User: How does a nanobody grip a mostly helical patch where acidic side chains lie among hydrophobic ones? Covering nonpolar surface is favorable, but taking water from a carboxylate costs energy unless something compensates. The target is caspase-1 from Nototheniidae.

Target sequence: MGNVPENVPAEDEIPAEDRVPAEDRVPGGDRMPADQRLSGSVRTQFIDRVSQAVLDQLLDKLLEREAITYSEMTSARVKPQFEKAREVVDTVQRKGAAACRVLIDALREIDPYLYRELDLS

Starting nanobody: DVQLVESGGGLVQPGGSLRLSCAASESSISSYMMAWYRQGPGEQRELVAVISSGGKTFYADSVKGRFTISRDNAKNMVYLLMSNLRPEDTAVYYCNRLSGGPWGQGTQVTVSS

Predicted structure:
């Protein structure tokens, strides 16, 4: 990783390639790691509340941004709604904070109401 | 609503090539991820290639290196160039948005010696 900033132990340092896009930055620069933002009750509420149509659009974005592989996308896409939602969140959790950030950003764009309800801002 | 019409299928020898076309009407496809699917005899429809609105492409392992998906947003078209065709590529091919939508009639591709 020739471009990795010096202070990442896996979560402590953000390489230049992993920087948050400017329009997605929170004011003040304060942010929780994205995998922590998707845990606990947020994970449960996401699974319970996200629609099938939104899940399919989220999978599109995850694939486009290479947060998941083609195989992961096709495997999740065929599942019924609650299993699909669980697969989506658990897959990005396993892949780490950068993948989780893609999911959160995609949710903000695709279902801003649910994004706000989950307190992901 | 987007209406999609597939064309360009036919009978071809193993090792041959075909170019499929997907013409969209009623609405622009320029903002959608678009995909080609195929359905062989007695099989479920499977995803074979995807192209994003910006032109990034993804392929099923079974077609990597042989198929090329492309798009022309100005003409509201998606294409699938199929090369080095094999008998197992025999199927009805469908175009759709990756997020889903109404299916067209598809276009039959038959690869036989």
């Amino acid at each position: 990783m020739g471009n990795v900033p010096e202070n990442v132990p896996a979560e402590d340092e953000i390489p230049a390639e992993d920087r948050v896009p400017a329009e997605d930055r929170v004011p003040g620069g304060d942010r929780m790691p994205a995998d922590q933002r998707l845990s606990g009750s947020v994970r449960t509420q996401f699974i319970d509340r996200v629609s099938q149509a939104v899940l399919d659009q989220l999978l599109d974005k995850l694939l486009e941004r290479e947060a998941i592989t083609y195989s992961e996308m096709t495997s999740a896409r065929v599942k019924p709604q609650f299993e699909k939602a669980r697969e989506v969140v658990d897959t990005v959790q396993r892949k780490g904070a950068a993948a989780c950030r893609v999911l959160i950003d995609a949710l903000r764009e695709i279902d801003p109401y649910l994004y706000r309800e989950l307190d992901l801002s | 609503d987007v209406q999609l019409v597939e064309s360009g299928g036919g009978l071809v020898q193993p090792g041959g090539s075909l170019r499929l076309s997907c013409a969209a009407s009623e609405s622009s496809i320029s903002s959608y991820m678009m995909a080609w699917y195929r359905q062989g005899p007695g099989e479920q429809r499977e995803l074979v290639a995807v192209i994003s609105s910006g032109g990034k492409t993804f392929y099923a392992d079974s077609v990597k290196g042989r198929f090329t998906i492309s798009r022309d947003n100005a003409k509201n078209m998606v294409y699938l160039l199929m090369s080095n065709l094999r008998p197992e590529d025999t199927a009805v091919y469908y175009c759709n948005r990756l997020s889903g939508g109404p299916w067209g009639q598809g276009t039959q591709v038959t690869v036989s010696s």

Model: All structures and effects here come from a model's prediction and scoring of the interface, unconfirmed by experiment. Numbering is sequential along each chain, with no antibody scheme. The target's site mixes acidic Asp56, Asp60, Glu64 and Glu66 with Leu63, Tyr70, Met73 and Arg77. Each mutant is made from, and compared with, the best design so far, called the template.

User: What does Phe58Tyr do in the binder's CDR2?

Model: Phe58 rests against the target's Leu63 and Tyr70. The mutant is predicted to bind worse. It has no reliable modelled placement, so the added hydroxyl's effect is unexplained.

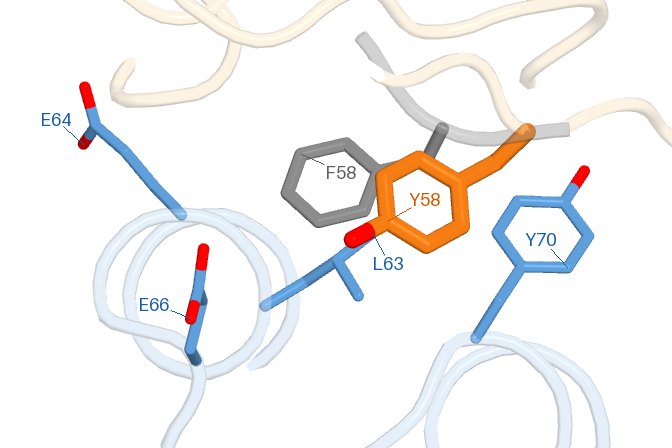
Phe58Tyr near target Leu63 and Tyr70, with the old side chain gray, the new one orange and target residues blue. These views use one predicted model apiece and draw its polar contacts as dashes; the text counts only contacts that most of the models share.

User: What about Lys56Leu and Phe58Val, with Ser99Lys in CDR3?

Model: Lys56 forms a salt bridge with target Glu66 and a hydrogen bond to the backbone of Glu64. Phe58 covers target Leu63 and Tyr70, while Ser99 grazes target Asp56, Asp60 and Arg77. This combination is inferior by the score. Its position is uncertain, though losing a charge pair and a broad ring could both matter.

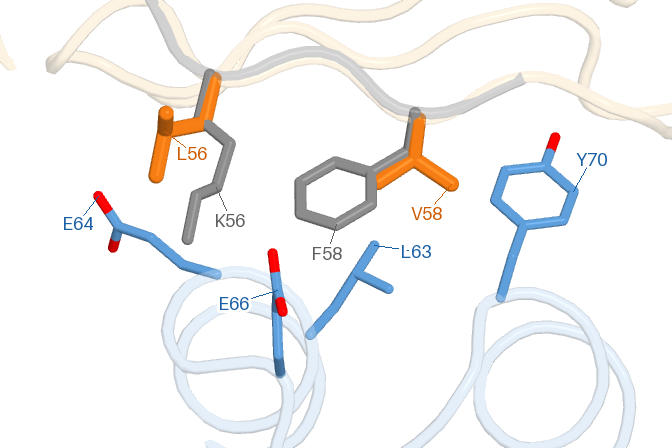
Phe58Val and Lys56Leu overlaid on the template's pose, near target Leu63, Glu64, Glu66 and Tyr70.

User: And Ser52Ala, Ser53Thr and Phe58Leu?

Model: In CDR2, Ser52 contacts target Glu64, Ser53 only brushes it, and Phe58 meets target Leu63 and Tyr70. Together the replacements are predicted to be harmful. No dependable pose emerges; losing the ring may contribute, but its effect is not isolated.

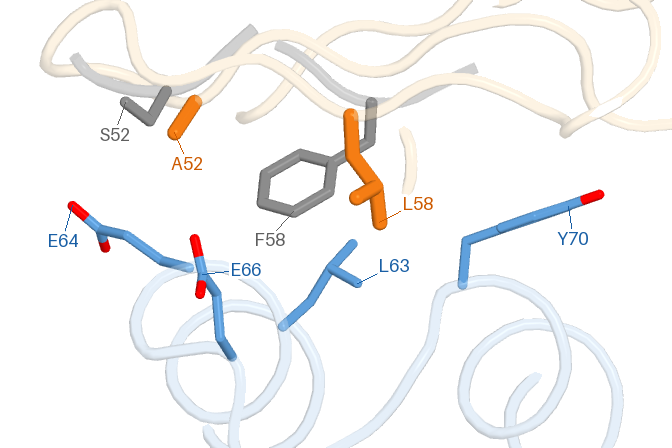
Phe58Leu and Ser52Ala beside target Leu63, Glu64 and Tyr70.

User: How do Met33Ile, Ser52Leu and Phe58Tyr fare together?

Model: Met33, in CDR1, lies against target Asp60 and Glu64. Ser52 also meets that glutamate, and Phe58 covers target Leu63 and Tyr70. This mutant is predicted to bind better and becomes the template.

Ile33 keeps only the contact with target Asp60, Leu52 reaches target Leu63 as well as Glu64, and Tyr58 retains the ring's partners. Binder Ser53 gains a hydrogen bond to target Glu64, while binder Lys56 loses its bond to that residue's backbone and framework Leu47 leaves target Tyr70. Extra hydrophobic contact from Leu52 may help, but no replacement can take sole credit. Since Phe58Tyr alone is unfavorable, it is either offset here or suited to its new neighbors.

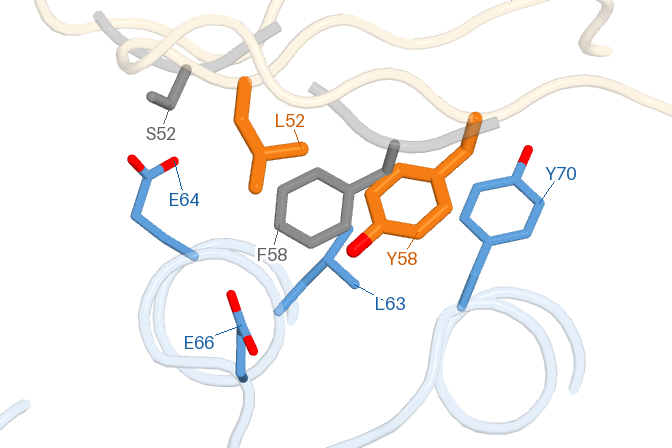
Phe58Tyr and Ser52Leu beside target Leu63, Glu64 and Tyr70.

User: What happens with Gly54Gln?

Model: Gly54, in CDR2, scarcely reaches target Glu64. The replacement is predicted to be harmless but brings no gain, so the template stays. Glutamine makes equally marginal contact, apparently finding no useful partner.

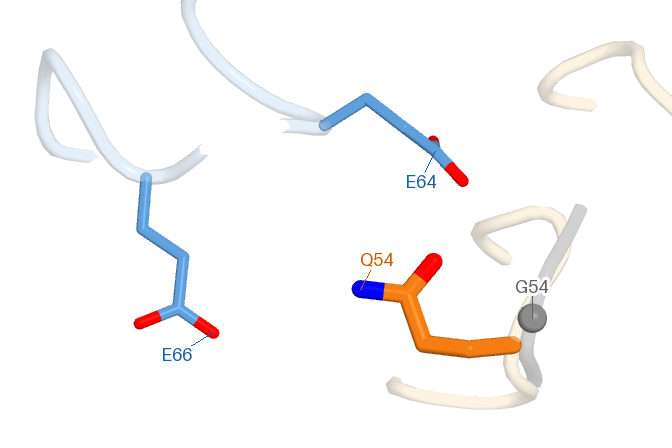
Gly54Gln near target Glu64 and Glu66.

User: What if Ile33Met restores the starting residue?

Model: Ile33 sits against target Asp60. With methionine back, the binder is predicted to bind far worse and cannot be placed with confidence. This isolates isoleucine's value in this template, perhaps because its branched, less flexible side chain steadies the interface.

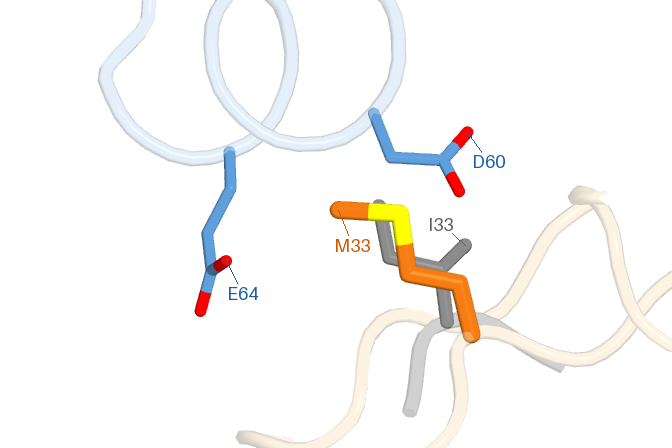
Ile33Met beside target Asp60 and Glu64.

User: And Ser53Thr by itself?

Model: Ser53 hydrogen-bonds to target Glu64. Threonine is predicted to be helpful and is carried forward. It engages that glutamate through both side-chain and backbone hydrogen bonds and nestles against it, while binder Ser99 gains contact with target Asp56. Threonine keeps the hydroxyl and adds a methyl group, which probably improves the fit and restrains the loop. Its earlier appearance in an unfavorable combination says little about its own worth.

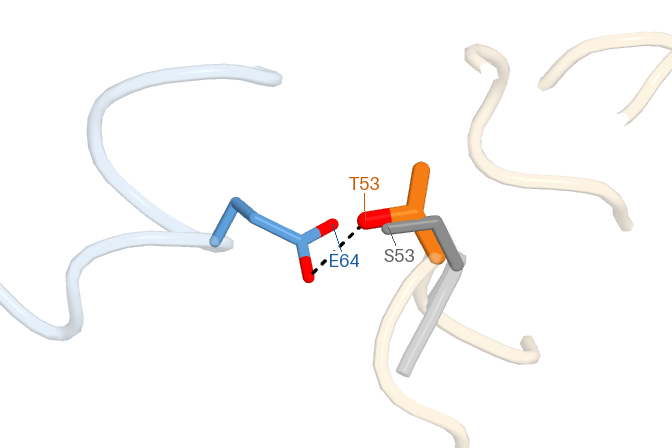
Ser53Thr beside target Glu64.

User: What does Val50Ile do?

Model: Val50, in CDR2, touches target Tyr70. By the score, the mutant is inferior. Isoleucine touches the same ring, so the contacts do not explain the difference.

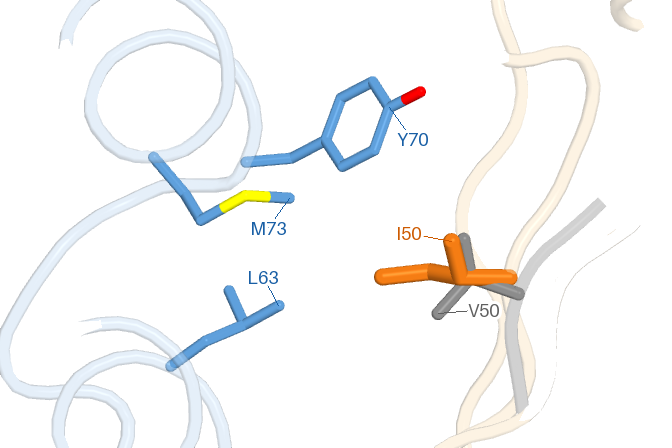
Val50Ile near target Leu63, Tyr70 and Met73.

User: How about Lys56Arg, Tyr58Ile and Leu98Gly?

Model: Lys56 pairs with target Glu66, and Tyr58 covers target Leu63 and Tyr70. Leu98, in CDR3, lies among target Asp60, Met73 and Arg77, with a backbone hydrogen bond to that arginine. The set is predicted to be very harmful, and no trustworthy pose results. Arginine preserves the charge, so the lost ring and leucine side chain are likelier causes, though the effects are mixed together.

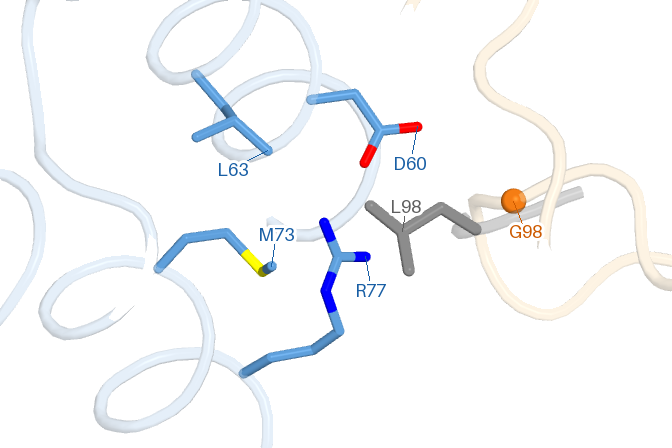
Leu98Gly overlaid on the template's pose, near target Asp60, Met73 and Arg77.

User: What does Tyr58Trp give?

Model: Tyr58 leans on target Leu63 and Tyr70. The tryptophan mutant is predicted to bind much worse. Its placement is unresolved, but the larger double ring may not fit the space.

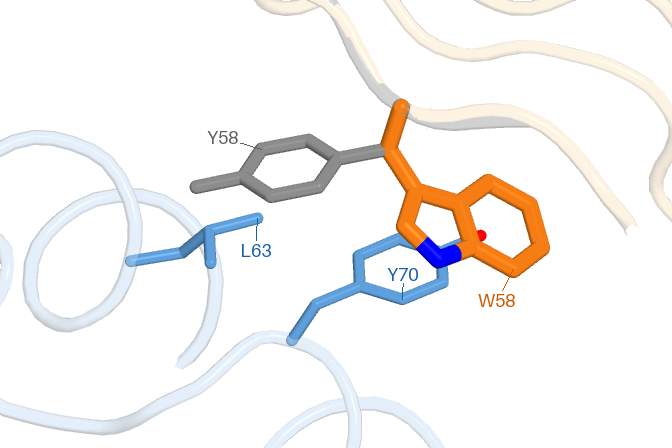
Tyr58Trp overlaid on the template's pose, beside target Leu63 and Tyr70.

User: And Tyr58Gln?

Model: This removes the same ring from target Leu63 and Tyr70. The result is far inferior by the score, with no convincing pose. A flexible polar amide is probably a poor substitute against these largely nonpolar side chains.

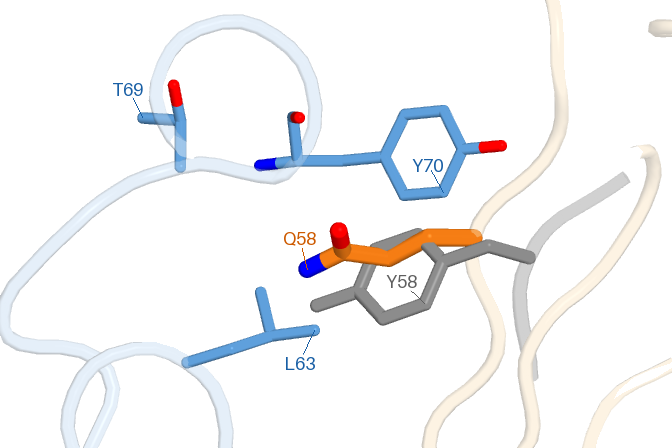
Tyr58Gln near target Leu63, Thr69 and Tyr70.

User: What about Gly54Arg?

Model: In the current template, Gly54 makes a backbone hydrogen bond to target Glu64. The mutant is superior by the score and takes over as the template. Arg54 keeps that bond, lies against target Glu66 and forms a salt bridge with it. Glutamine's neutral result in an earlier template suggests that positive charge and reach matter more than simply having a side chain.

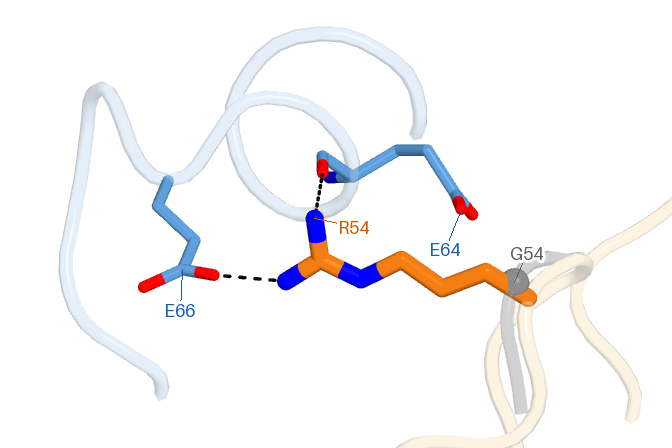
Gly54Arg beside target Glu64 and Glu66.

User: How does Tyr58Ile fare alone?

Model: Tyr58 still covers target Leu63 and Tyr70. Isoleucine is predicted to be very harmful. It touches both residues, but binder Leu98 loses its packing against target Arg77. A branched side chain may seat the binder differently from a flat ring, with effects reaching CDR3.

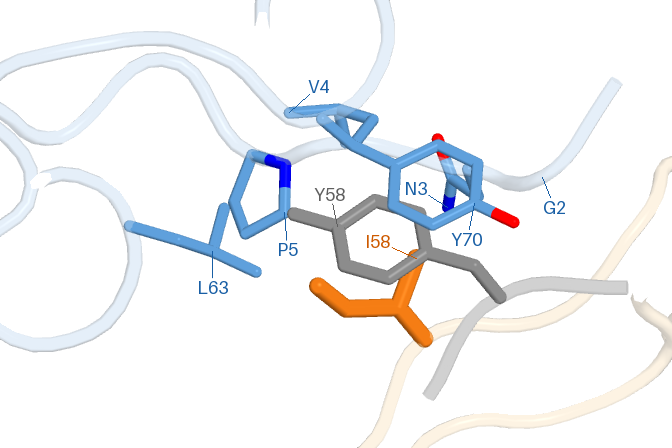
Tyr58Ile with target Leu63, Tyr70 and the stretch from Gly2 to Pro5.

User: What follows from Leu52Ser, Arg54Lys and Ser99Asp?

Model: Leu52 contacts target Leu63 and Glu64, and Arg54 engages target Glu64 and Glu66. Ser99 now sits against target Asp56 and Gln57, with a backbone hydrogen bond to Asp60. This mutant is predicted to bind far worse, and its contacts cannot be assigned reliably. Aspartate might be repelled by the nearby acids, serine offers less nonpolar surface, and lysine has less reach; any could contribute.

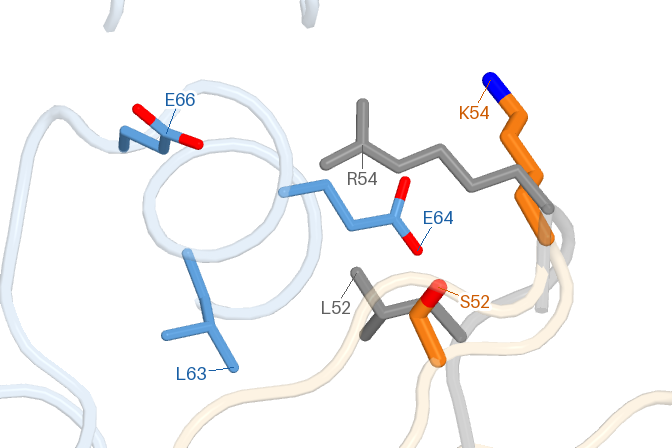
Arg54Lys and Leu52Ser near target Leu63, Glu64 and Glu66.

User: And Ser99Tyr?

Model: Ser99 is tucked beside target Asp56, Gln57 and Asp60. Tyrosine is predicted to be strongly harmful, and the model settles on no clear arrangement. Both residues carry a hydroxyl, so the ring's bulk is the likely problem.

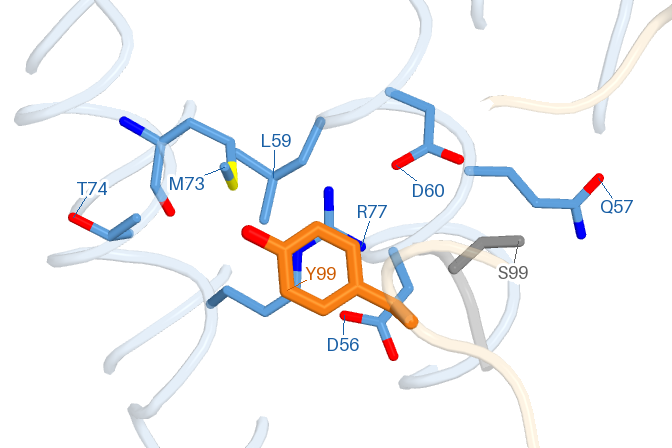
Ser99Tyr overlaid on the template's pose, near target Asp56, Gln57 and Asp60.

User: What about Leu52Thr, Leu98Phe and Ser99Arg?

Model: Leu52 meets target Leu63 and Glu64; Leu98 meets target Asp60, Met73 and Arg77; Ser99 meets target Asp56, Gln57 and Asp60. By the score, the combination is greatly inferior. Without a reliable pose, crowding in CDR3 and reduced packing in CDR2 are only possibilities. Adding positive charge near the acids is evidently insufficient in this mutant.

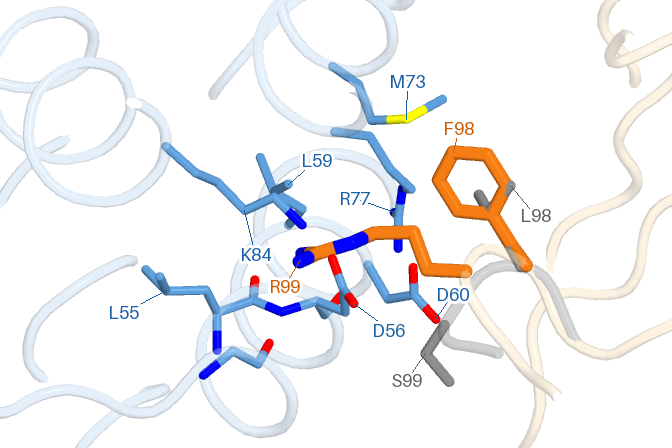
Leu98Phe and Ser99Arg overlaid on the template's pose, near target Asp56, Asp60, Met73 and Arg77.

User: How do Leu52Tyr, Thr53Asn and Ser99Tyr fare?

Model: Leu52 touches target Leu63 and Glu64, Thr53 hydrogen-bonds to that glutamate, and Ser99 adjoins target Asp56, Gln57 and Asp60. The mutant is predicted to bind much worse, with its position left uncertain. Ser99Tyr is already very unfavorable alone, so this says little about the other replacements.

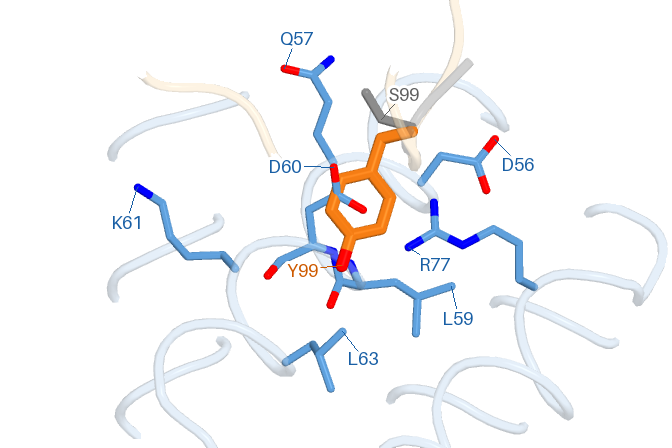
Ser99Tyr overlaid on the template's pose, among target Asp56, Gln57, Asp60 and Lys61.

User: What does Leu98Tyr do?

Model: Leu98 fits against target Asp60, Met73 and Arg77, making a backbone hydrogen bond to the arginine. The replacement is predicted to be highly harmful. No well-defined complex emerges; a long, rigid ring with a polar tip may not fit where leucine does.

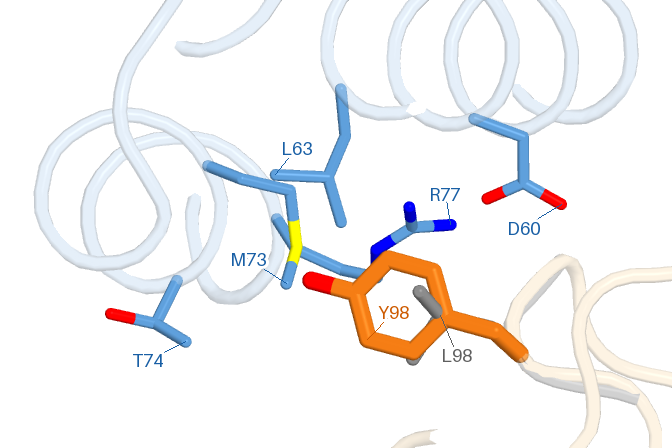
Leu98Tyr overlaid on the template's pose, near target Asp60, Met73 and Arg77.

User: Which design is best overall?

Model: It is the template carrying Met33Ile, Ser52Leu, Ser53Thr, Gly54Arg and Phe58Tyr. It is predicted to bind far better than the starting nanobody, with moderate confidence in the modelled interface.

Final sequence: DVQLVESGGGLVQPGGSLRLSCAASESSISSYIMAWYRQGPGEQRELVAVILTRGKTYYADSVKGRFTISRDNAKNMVYLLMSNLRPEDTAVYYCNRLSGGPWGQGTQVTVSS

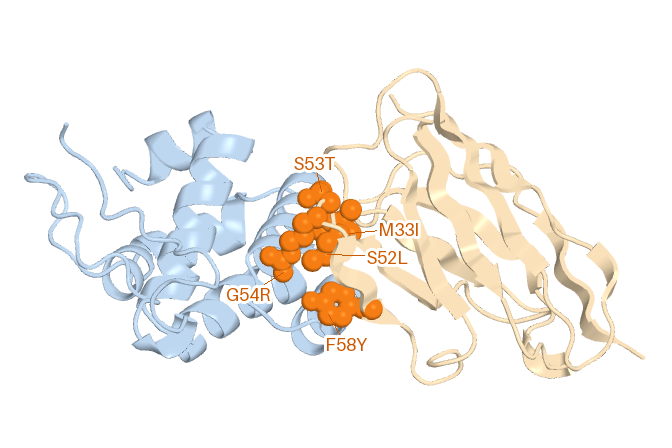
The final complex, with the target pale blue, the binder pale orange and side chains that differ from the start as orange spheres.

User: What does this target want from a binder?

Model: The predictions favor closely fitted packing on the nonpolar patch. Binder position 58 prefers a single aromatic ring against target Leu63 and Tyr70, with no evidence that tyrosine itself beats phenylalanine. The binder's Val50 and Leu52 share that patch, its Ile33 rests on target Asp60, and its Leu98 spans target Asp60, Met73 and Arg77.

For the acids, the predictions favor well-placed polar partners: binder Thr53 donating hydrogen bonds to target Glu64, binder Arg54 and Lys56 pairing with target Glu66, and the small binder Ser99 beside target Asp56, Gln57 and Asp60.

On the binder, they disfavor methionine at 33, isoleucine at 50, tryptophan or a nonaromatic residue at 58, and tyrosine at 98 or 99. Replacing Leu52 or Lys56, or putting a charge at 99, also looks risky, although that evidence comes only from combined replacements.